Interviewer: What chemical problem does a binder face at this site on the DUF3572 family protein from Alphaproteobacteria?

Designer: The site is mostly helical, with a short loop, and it mixes hydrophobic side chains with charged and polar ones. A binder has to cover the greasy parts without burying polar groups that have no partner. Every structure here, and every gain, loss or tie in binding, is a computational estimate rather than a measurement.

Interviewer: The target's sequence is: MENIINTYQNRIKAMGFKPRRKEDVPVVMDVYCEALANAKIEGLELLADDHAFCLLLVETEIPVDVAINLAQEYNRDVLSRQKIAA

The starting design, a 94-residue minibinder, is: MSEEAKKIIEKLKKLLEEIAEALAEGKKEEADEITKEFLKLVGESGGLDARLKRILKNFQMVAGWNRGETEEEKEVLKKAYEELVKEVEEIASQ

The two are predicted to dock like this:
């Protein structure tokens, strides 16, 4: 079974989206890191794959609507793979 | 579902709505503070239902780092939060 992160990397490469502004990337990264730190304080750490997926989105200059759709698809895909493994 | 769990779920829903409202108004710092309150309540919830874990993961991945600047981006975020609220409501109704 293909690594789930590779699946979404390849999908993003195939997409023809209009990239967000480069100056927004550091801002988004700061927001992500703060949200991650807040979640850690409350014991709600993301799994390693989930973290890698989010970093993939943050680093690729993906527009907000594309990122939200991919995150929702990713979450359903994770649940589907867990169901098969059970 | 216990009465205590129902109260927690209702409060989680209200916090999500407040975060979305703050983001729609461009109040990013206020949204960040309410996000901390939301995550604290989740952490205190102890015996999380598996469906709540999924909603919280979706929140972390969708809301935690997406900040809309344009009106189009804010509208997309608003709809994403409405979906999260709907999922919370579905858990509360079961």
């Amino acid at each position: 079974m293909e690594n789930i992160i590779n699946t979404y990397q390849n999908r993003i490469k195939a997409m023809g989206f209009k990239p967000r502004r480069k100056e927004d990337v550091p801002v988004v990264m700061d927001v992500y890191c703060e949200a991650l730190a807040n979640a850690k304080i409350e014991g709600l750490e993301l799994l390693a794959d989930d973290h890698a997926f989010c970093l993939l989105l943050v680093e690729t200059e993906i527009p907000v609507d594309v990122a939200i759709n991919l995150a929702q698809e990713y979450n359903r895909d994770v649940l589907s793979r867990q169901k098969i493994a059970a | 579902m216990s009465e205590e769990a129902k109260k927690i779920i209702e409060k989680l829903k209200k916090l999500l709505e407040e975060i979305a409202e703050a983001l729609a108004e461009g109040k990013k710092e206020e949204a960040d503070e309410i996000t901390k309150e939301f995550l604290k309540l989740v952490g205190e919830s102890g015996g999380l239902d598996a469906r709540l874990k999924r909603i919280l993961k979706n929140f972390q991945m969708v809301a935690g780092w997406n900040r809309g600047e344009t009106e189009e981006e804010k509208e997309v975020l608003k709809k994403a939060y409405e979906e999260l609220v709907k999922e919370v409501e579905e858990i509360a109704s079961q």

Is R54W, in the binder's third helix, tolerated without loss of affinity?

Designer: No, affinity is predicted to fall, so the starting design remains the current lead. R54 has no consistent partner on the target, yet with tryptophan there the complex cannot be modelled reliably. The rigid ring may be harder to accommodate than a flexible, charged chain, but the contacts don't settle it.

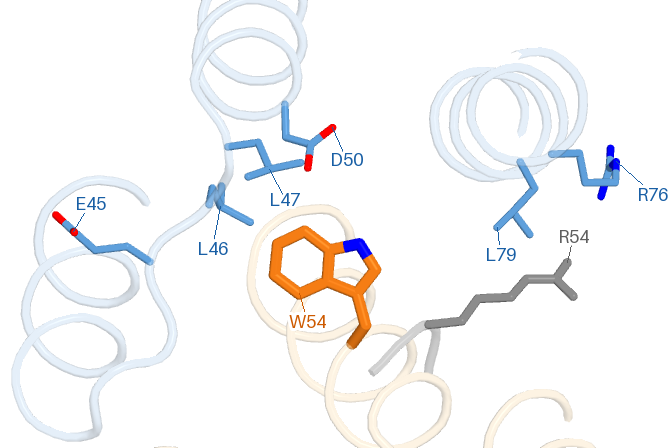
R54W overlaid on the earlier pose near target L46, L47, D50 and L79, with the old side chain gray, the new one orange and target residues blue. These views use one predicted model apiece and draw its polar contacts as dashes; the text goes by what most predictions agree on, which may be fewer bonds.

Interviewer: After V76E, in the fourth helix, does the binder hold the target more or less avidly?

Designer: Less avidly, by prediction, and the mutation is dropped. V76 rests against the target's D65, whereas the glutamate variant has no dependable pose. Putting one carboxylate beside another probably causes repulsion.

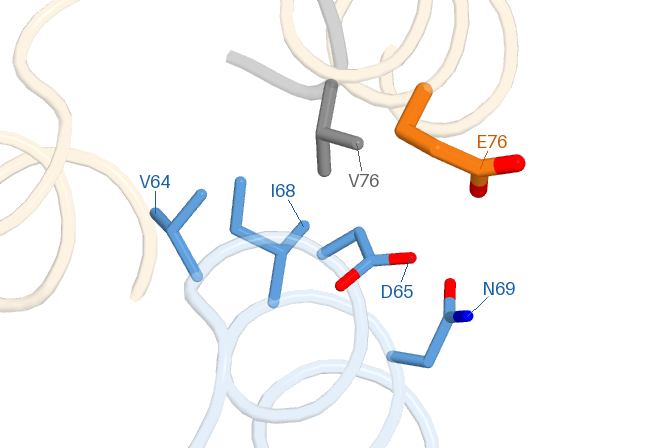
V76E with target V64, D65, I68 and N69.

Interviewer: After V42L, in the second helix, how well does this binder bind?

Designer: It is predicted to bind far better, and becomes the current lead. Both residues touch L44 in the target's loop, but leucine reaches farther and may fit it more snugly. Elsewhere, the binder's R54 now meets target V78, and the backbone of its I55 hydrogen-bonds to target N75, suggesting that the third helix also settles in better.

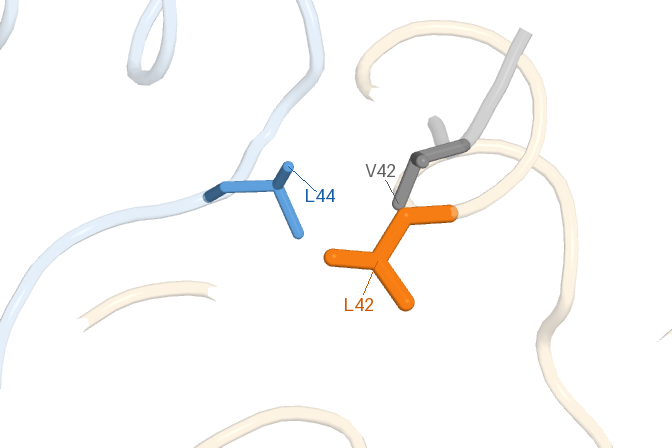
V42L beside target L44.

Interviewer: Is binding better after E87R, in the fourth helix, or not?

Designer: Not better. It is computed to be much worse, so E87 stays. That glutamate forms a salt bridge with the target's R76. Reversing the charge would set arginine against arginine, which plausibly explains why no reliable pose emerges.

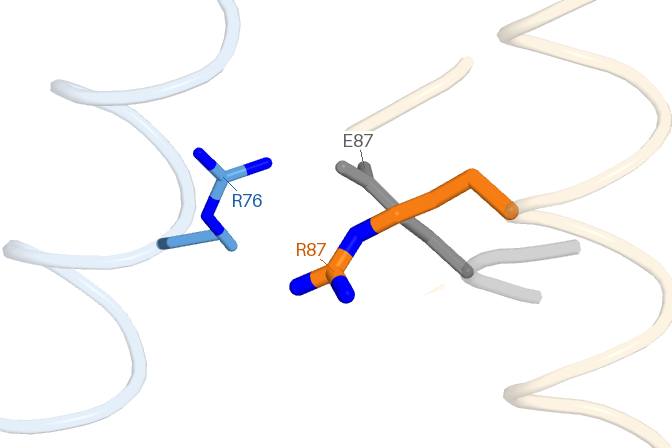
E87R with target R76.

Interviewer: What would you anticipate from L39I in the second helix, with N58T and M61L in the third?

Designer: A steep predicted decline, so none is kept. In the current lead, L39 touches target L44, N58 hydrogen-bonds to target D50 and N75, and M61 nestles among target Y32, A35, L36 and L46. The variant's placement is uncertain. Threonine may be too short for those hydrogen bonds, and branched leucine may fit less well than pliable methionine, but no single mutation can be blamed.

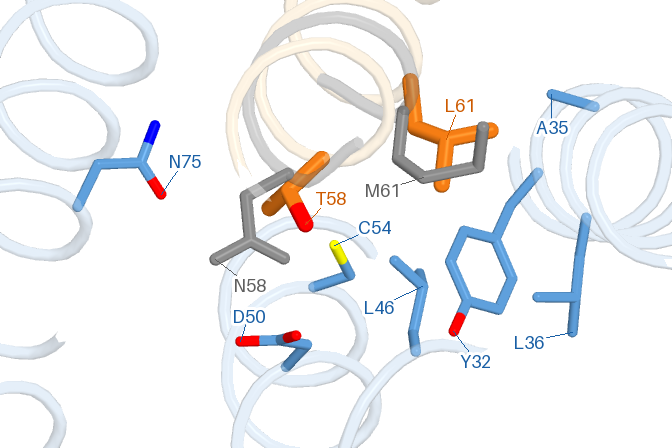
M61L and N58T among target Y32, A35, L36, L46, D50 and N75.

Interviewer: Would one expect a variant with L39F, N66A and E83L to bind less well than the current lead?

Designer: No, comparable binding is expected, and the current lead stands. F39 keeps target L44 and adds A39. Position 66 trades target V64 for I68, while position 83 only grazes target Q72 either way. The binder's K57, F59 and W65 pick up contacts too, so a longer set of contacts need not mean tighter predicted binding.

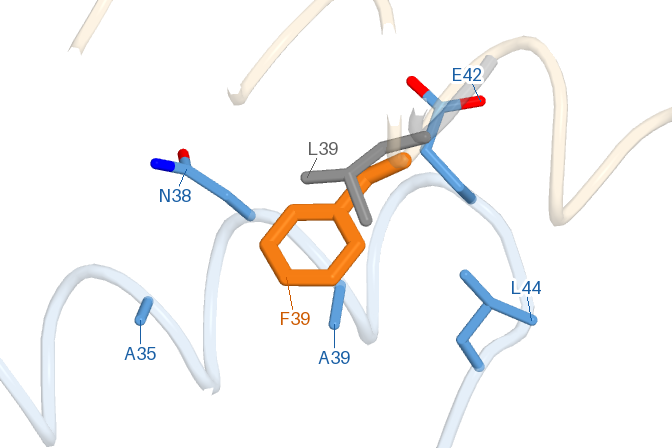
L39F near target N38, A39, E42 and L44.

Interviewer: Is N66A together with V76I tolerated without loss of affinity?

Designer: Yes, and predicted affinity even improves, making this the current lead. N66 lies against target V64, whereas alanine merely brushes V64 and I68. I76 contacts target D65 as valine did. Removing a polar amide from a greasy patch could help, as could isoleucine's extra carbon, but the two effects can't be separated.

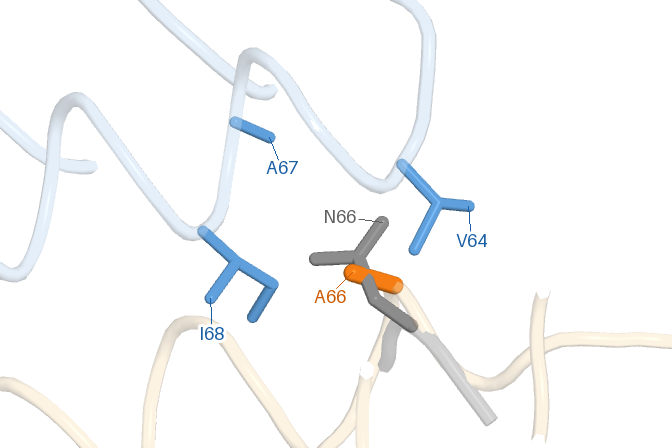
N66A near target V64, A67 and I68.

Interviewer: With L39K and W65P, does it bind more or less avidly?

Designer: Much less avidly, the prediction says, and both are discarded. L39 contacts target L44, and W65 covers target V28, V31, Y32, L57 and V58. The variant yields no trustworthy pose. Lysine brings charge to a hydrophobic contact, while proline removes the ring and can distort the third helix. Either could be responsible.

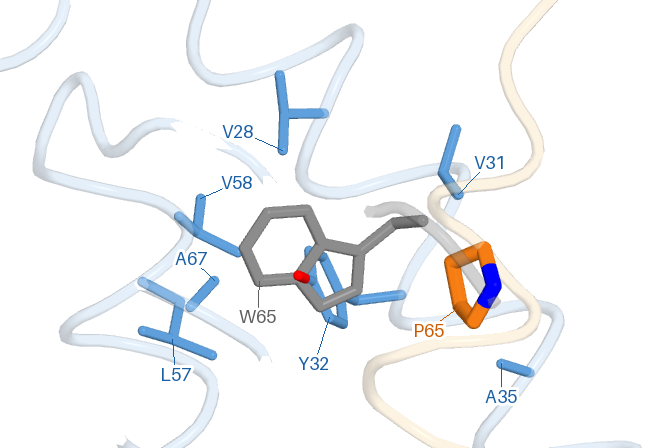
W65P with target V28, V31, Y32, L57 and V58.

Interviewer: How well does it bind after W65I alone?

Designer: Better than before, as modelled, so this is now the current lead. Isoleucine gives up target V28 and V31, keeps Y32, L57 and V58, and adds C54. The binder's R67 takes over V31, while its L39 and A66 gain target A39 and V64 respectively. A compact hydrophobic side chain seems to suit this pocket, perhaps letting its neighbours sit closer.

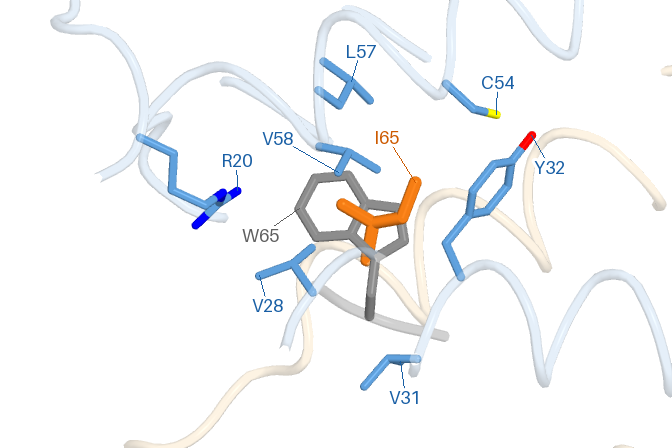
W65I among target V31, Y32, C54, L57 and V58.

Interviewer: Is binding better after G43R, in the second helix, or not?

Designer: It is predicted to be far worse, and glycine stays. G43 scarcely reaches target E42 and L44. Arginine presses on both and even forms a salt bridge with E42. Those contacts look favorable and don't explain the decline, though a bulky residue might crowd a spot where the two proteins approach closely.

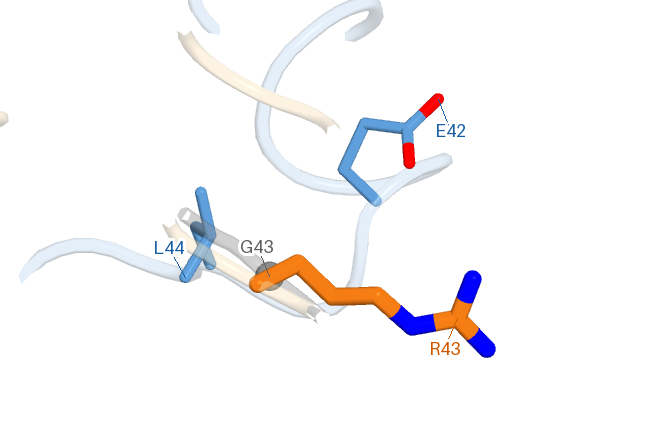
G43R beside target E42 and L44.

Interviewer: What would you anticipate from G64N, L77Q and E87D?

Designer: Essentially no change in predicted binding, so they aren't adopted. G64 skims target V31, whereas asparagine rests on target A35. Q77 loosens the hold that leucine has on target V64 and I68, and the binder's A66 and R67 lose contacts too. D87 preserves the salt bridge to target R76. Gains and losses may cancel.

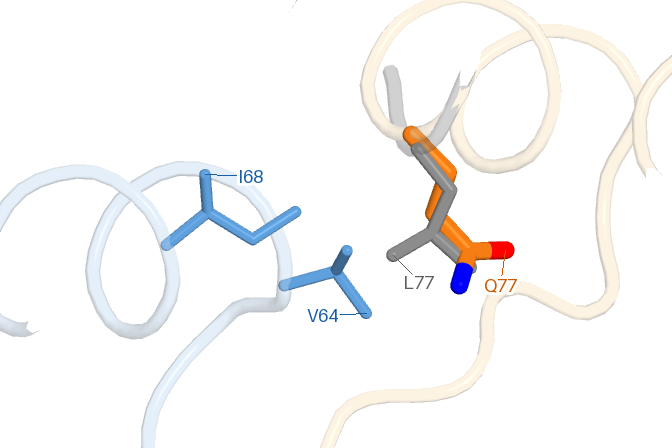
L77Q with target V64 and I68.

Interviewer: Would one expect D32K, K57L and G64D together to weaken binding?

Designer: No, better binding is expected, and all three enter the current lead. Position 32 has no lasting target contact either way. K57 touches target L44 and hydrogen-bonds to the backbone of E45; leucine exchanges that bond for packing along L44, E45 and L46. D64 reaches target A35. The binder's R51 also comes near target K83, a like charge. Leucine's fit to the greasy loop is an appealing explanation, but it is never tested alone.

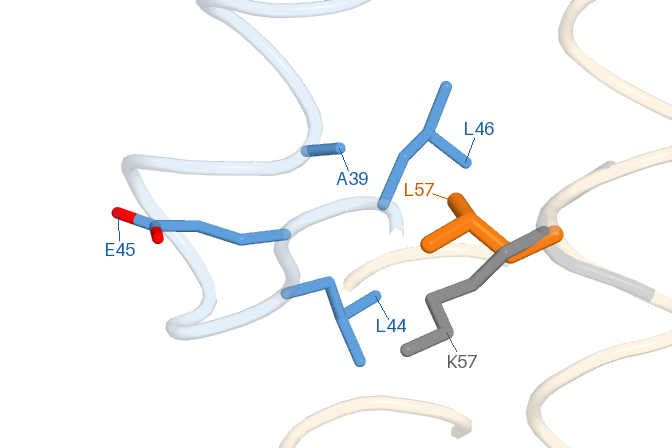
K57L against target A39, L44, E45 and L46.

Interviewer: Is I55V, in the third helix, tolerated without loss of affinity?

Designer: Yes, with predicted affinity unchanged, and I55 is retained. Both residues lie against target N75 and L79 and make the same backbone hydrogen bond to N75. Isoleucine's extra carbon apparently adds little.

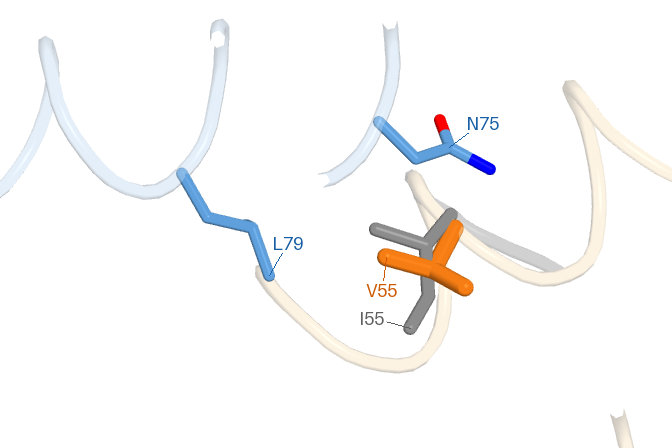
I55V with target N75 and L79.

Interviewer: After V62L, R67M and A80D, is binding more or less avid?

Designer: Far less avid in the prediction, so the current lead holds. V62 sits on target L57 and A71, R67 on target V31, and A80 on target I68. The variant can't be placed with any assurance. An aspartate against hydrophobic I68 is a natural suspect, though the other mutations may contribute.

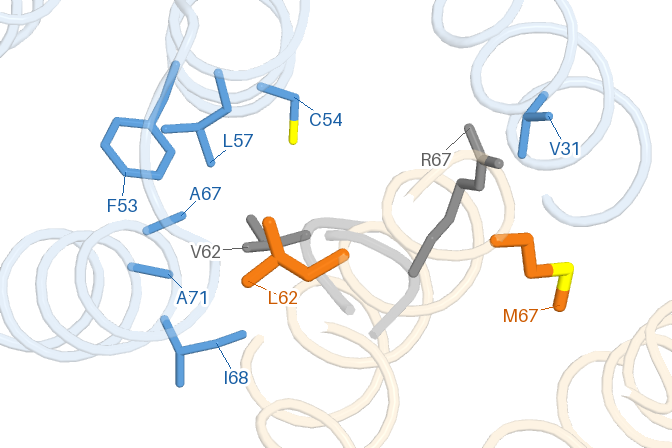
V62L and R67M near target V31, F53, L57, I68 and A71.

Interviewer: How well does it bind after L42D?

Designer: It is predicted to bind much less well, and leucine stays. L42 meets target L44, while the aspartate variant has no convincing pose. A short, charged side chain is presumably a poor partner for leucine and costly to shield from water.

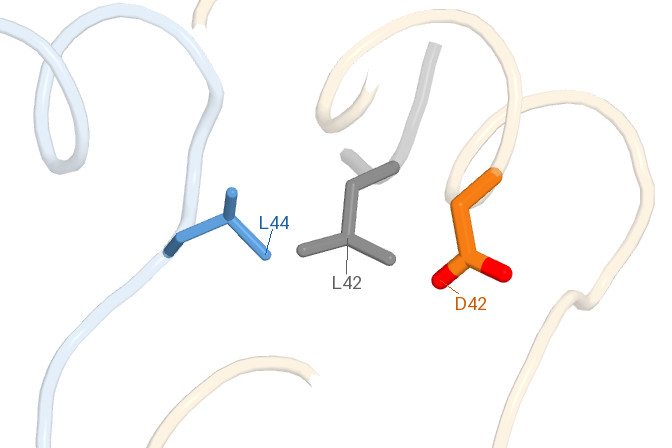
L42D overlaid on the earlier pose beside target L44.

Interviewer: Is binding better with F59V, R67I and E83L, or not?

Designer: No, it is computed to be far worse, and the set is dropped. F59 leans on target I68, but valine only skims target A71 and N75. Position 67 leaves target V31 and just grazes V64. L83 gains a backbone hydrogen bond to target Q72. Elsewhere, the binder's L39 and E73 lose contacts, its V62 and L84 gain some, and its E44 approaches the like-charged target E42, suggesting a shifted pose. E83L also appears in an earlier neutral variant, which points tentatively to the other two.

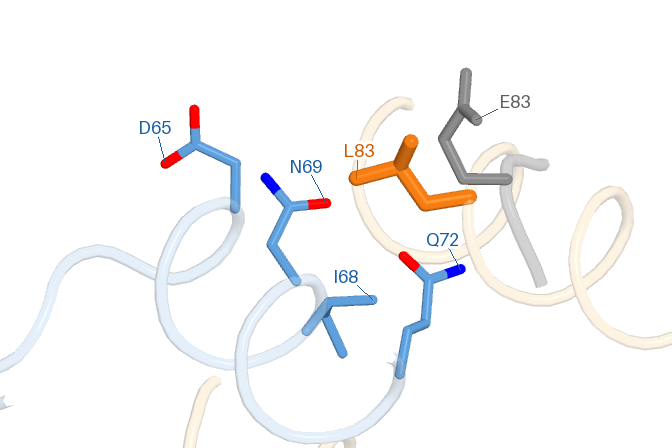
E83L near target D65, I68, N69 and Q72, with the old binder overlaid on the new pose.

Interviewer: What would you anticipate from A66S?

Designer: Essentially the same predicted binding, so alanine remains. Both side chains touch target V64, and serine seems small enough for its hydroxyl to cost little.

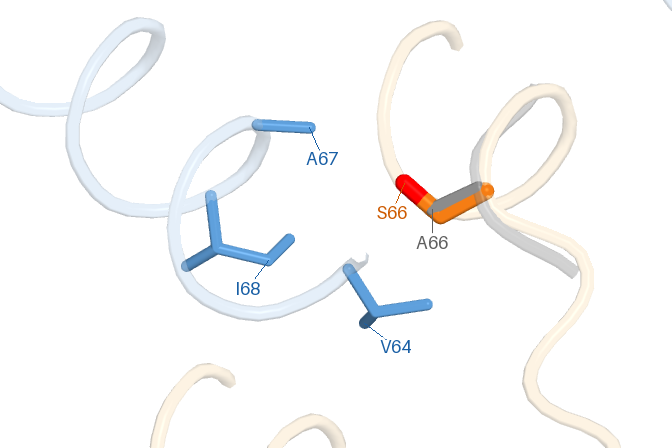
A66S near target V64, A67 and I68.

Interviewer: Would one expect L42M to bind less well than the current lead?

Designer: No, similar binding is expected, and L42 is kept. Methionine also rests on target L44, which fits a preference for a hydrophobic chain longer than valine. The binder's R51 is no longer close to target K83, with no evident benefit.

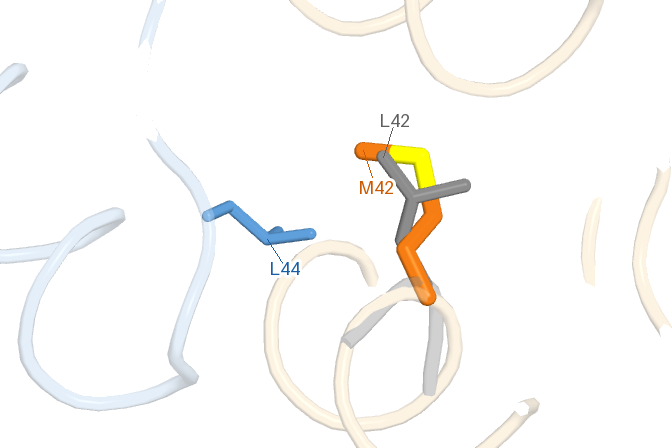
L42M beside target L44.

Interviewer: Is V62Q tolerated without loss of affinity?

Designer: Yes, predicted affinity holds level, and valine stays. Glutamine keeps target L57 and A71, adds F53 and hydrogen-bonds to N75. The binder's R54 gains a hydrogen bond to target Q82, but its I55 loses the backbone bond to N75. Its A66 and L77 both lose target V64, with A66 moving to I68. The exchanges appear to balance.

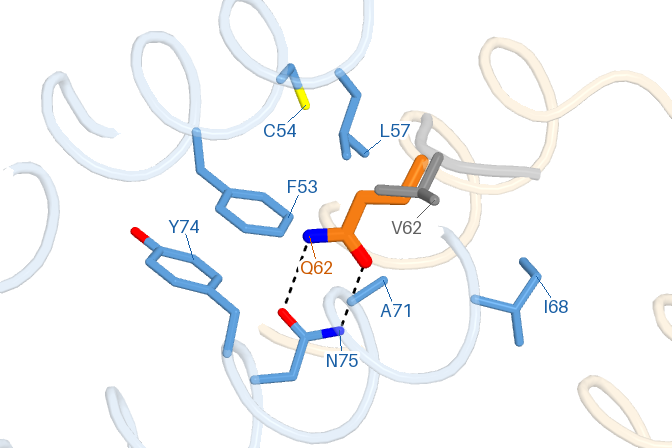
V62Q among target F53, L57, A71 and N75.

Interviewer: Which design comes out best overall?

Designer: The one carrying D32K, V42L, K57L, G64D, W65I, N66A and V76I. It is predicted to bind far better than the starting design, with a confidently modelled interface.

Its sequence is: MSEEAKKIIEKLKKLLEEIAEALAEGKKEEAKEITKEFLKLLGESGGLDARLKRILLNFQMVADIARGETEEEKEILKKAYEELVKEVEEIASQ

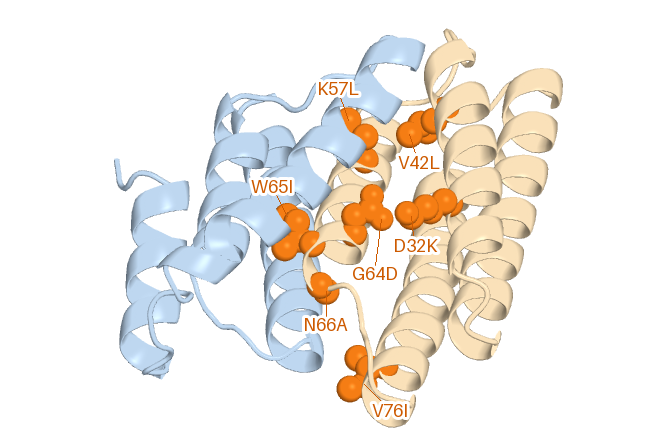
The final complex, with the target pale blue, the binder pale orange and side chains that differ from the start as orange spheres.

Interviewer: So what does this target want from a binder?

Designer: The predictions favor well-fitted hydrophobic side chains. The clearest cases are leucine or methionine at binder position 42, against target L44, and isoleucine over tryptophan at 65, against target Y32, C54, L57 and V58. With less direct evidence, they favor L39 and L57 along the target's loop, M61 beside target Y32 and L36, and F59 and A80 on target I68. Alanine or serine serves at 66, and valine or glutamine at 62.

Among polar contacts, they favor an acid at binder position 87 for target R76. The best model also has the binder's N58 hydrogen-bonding to target D50 and N75, and its R54 pairing with D50.

They disfavor aspartate at 42, glutamate at 76, arginine at 87, tryptophan at 54 and arginine in place of G43. Proline at 65 and charges at 39 or 80 look risky too, though each appears only alongside other mutations. Throughout, the predictions favor a good fit and compatible charge over simply adding contacts.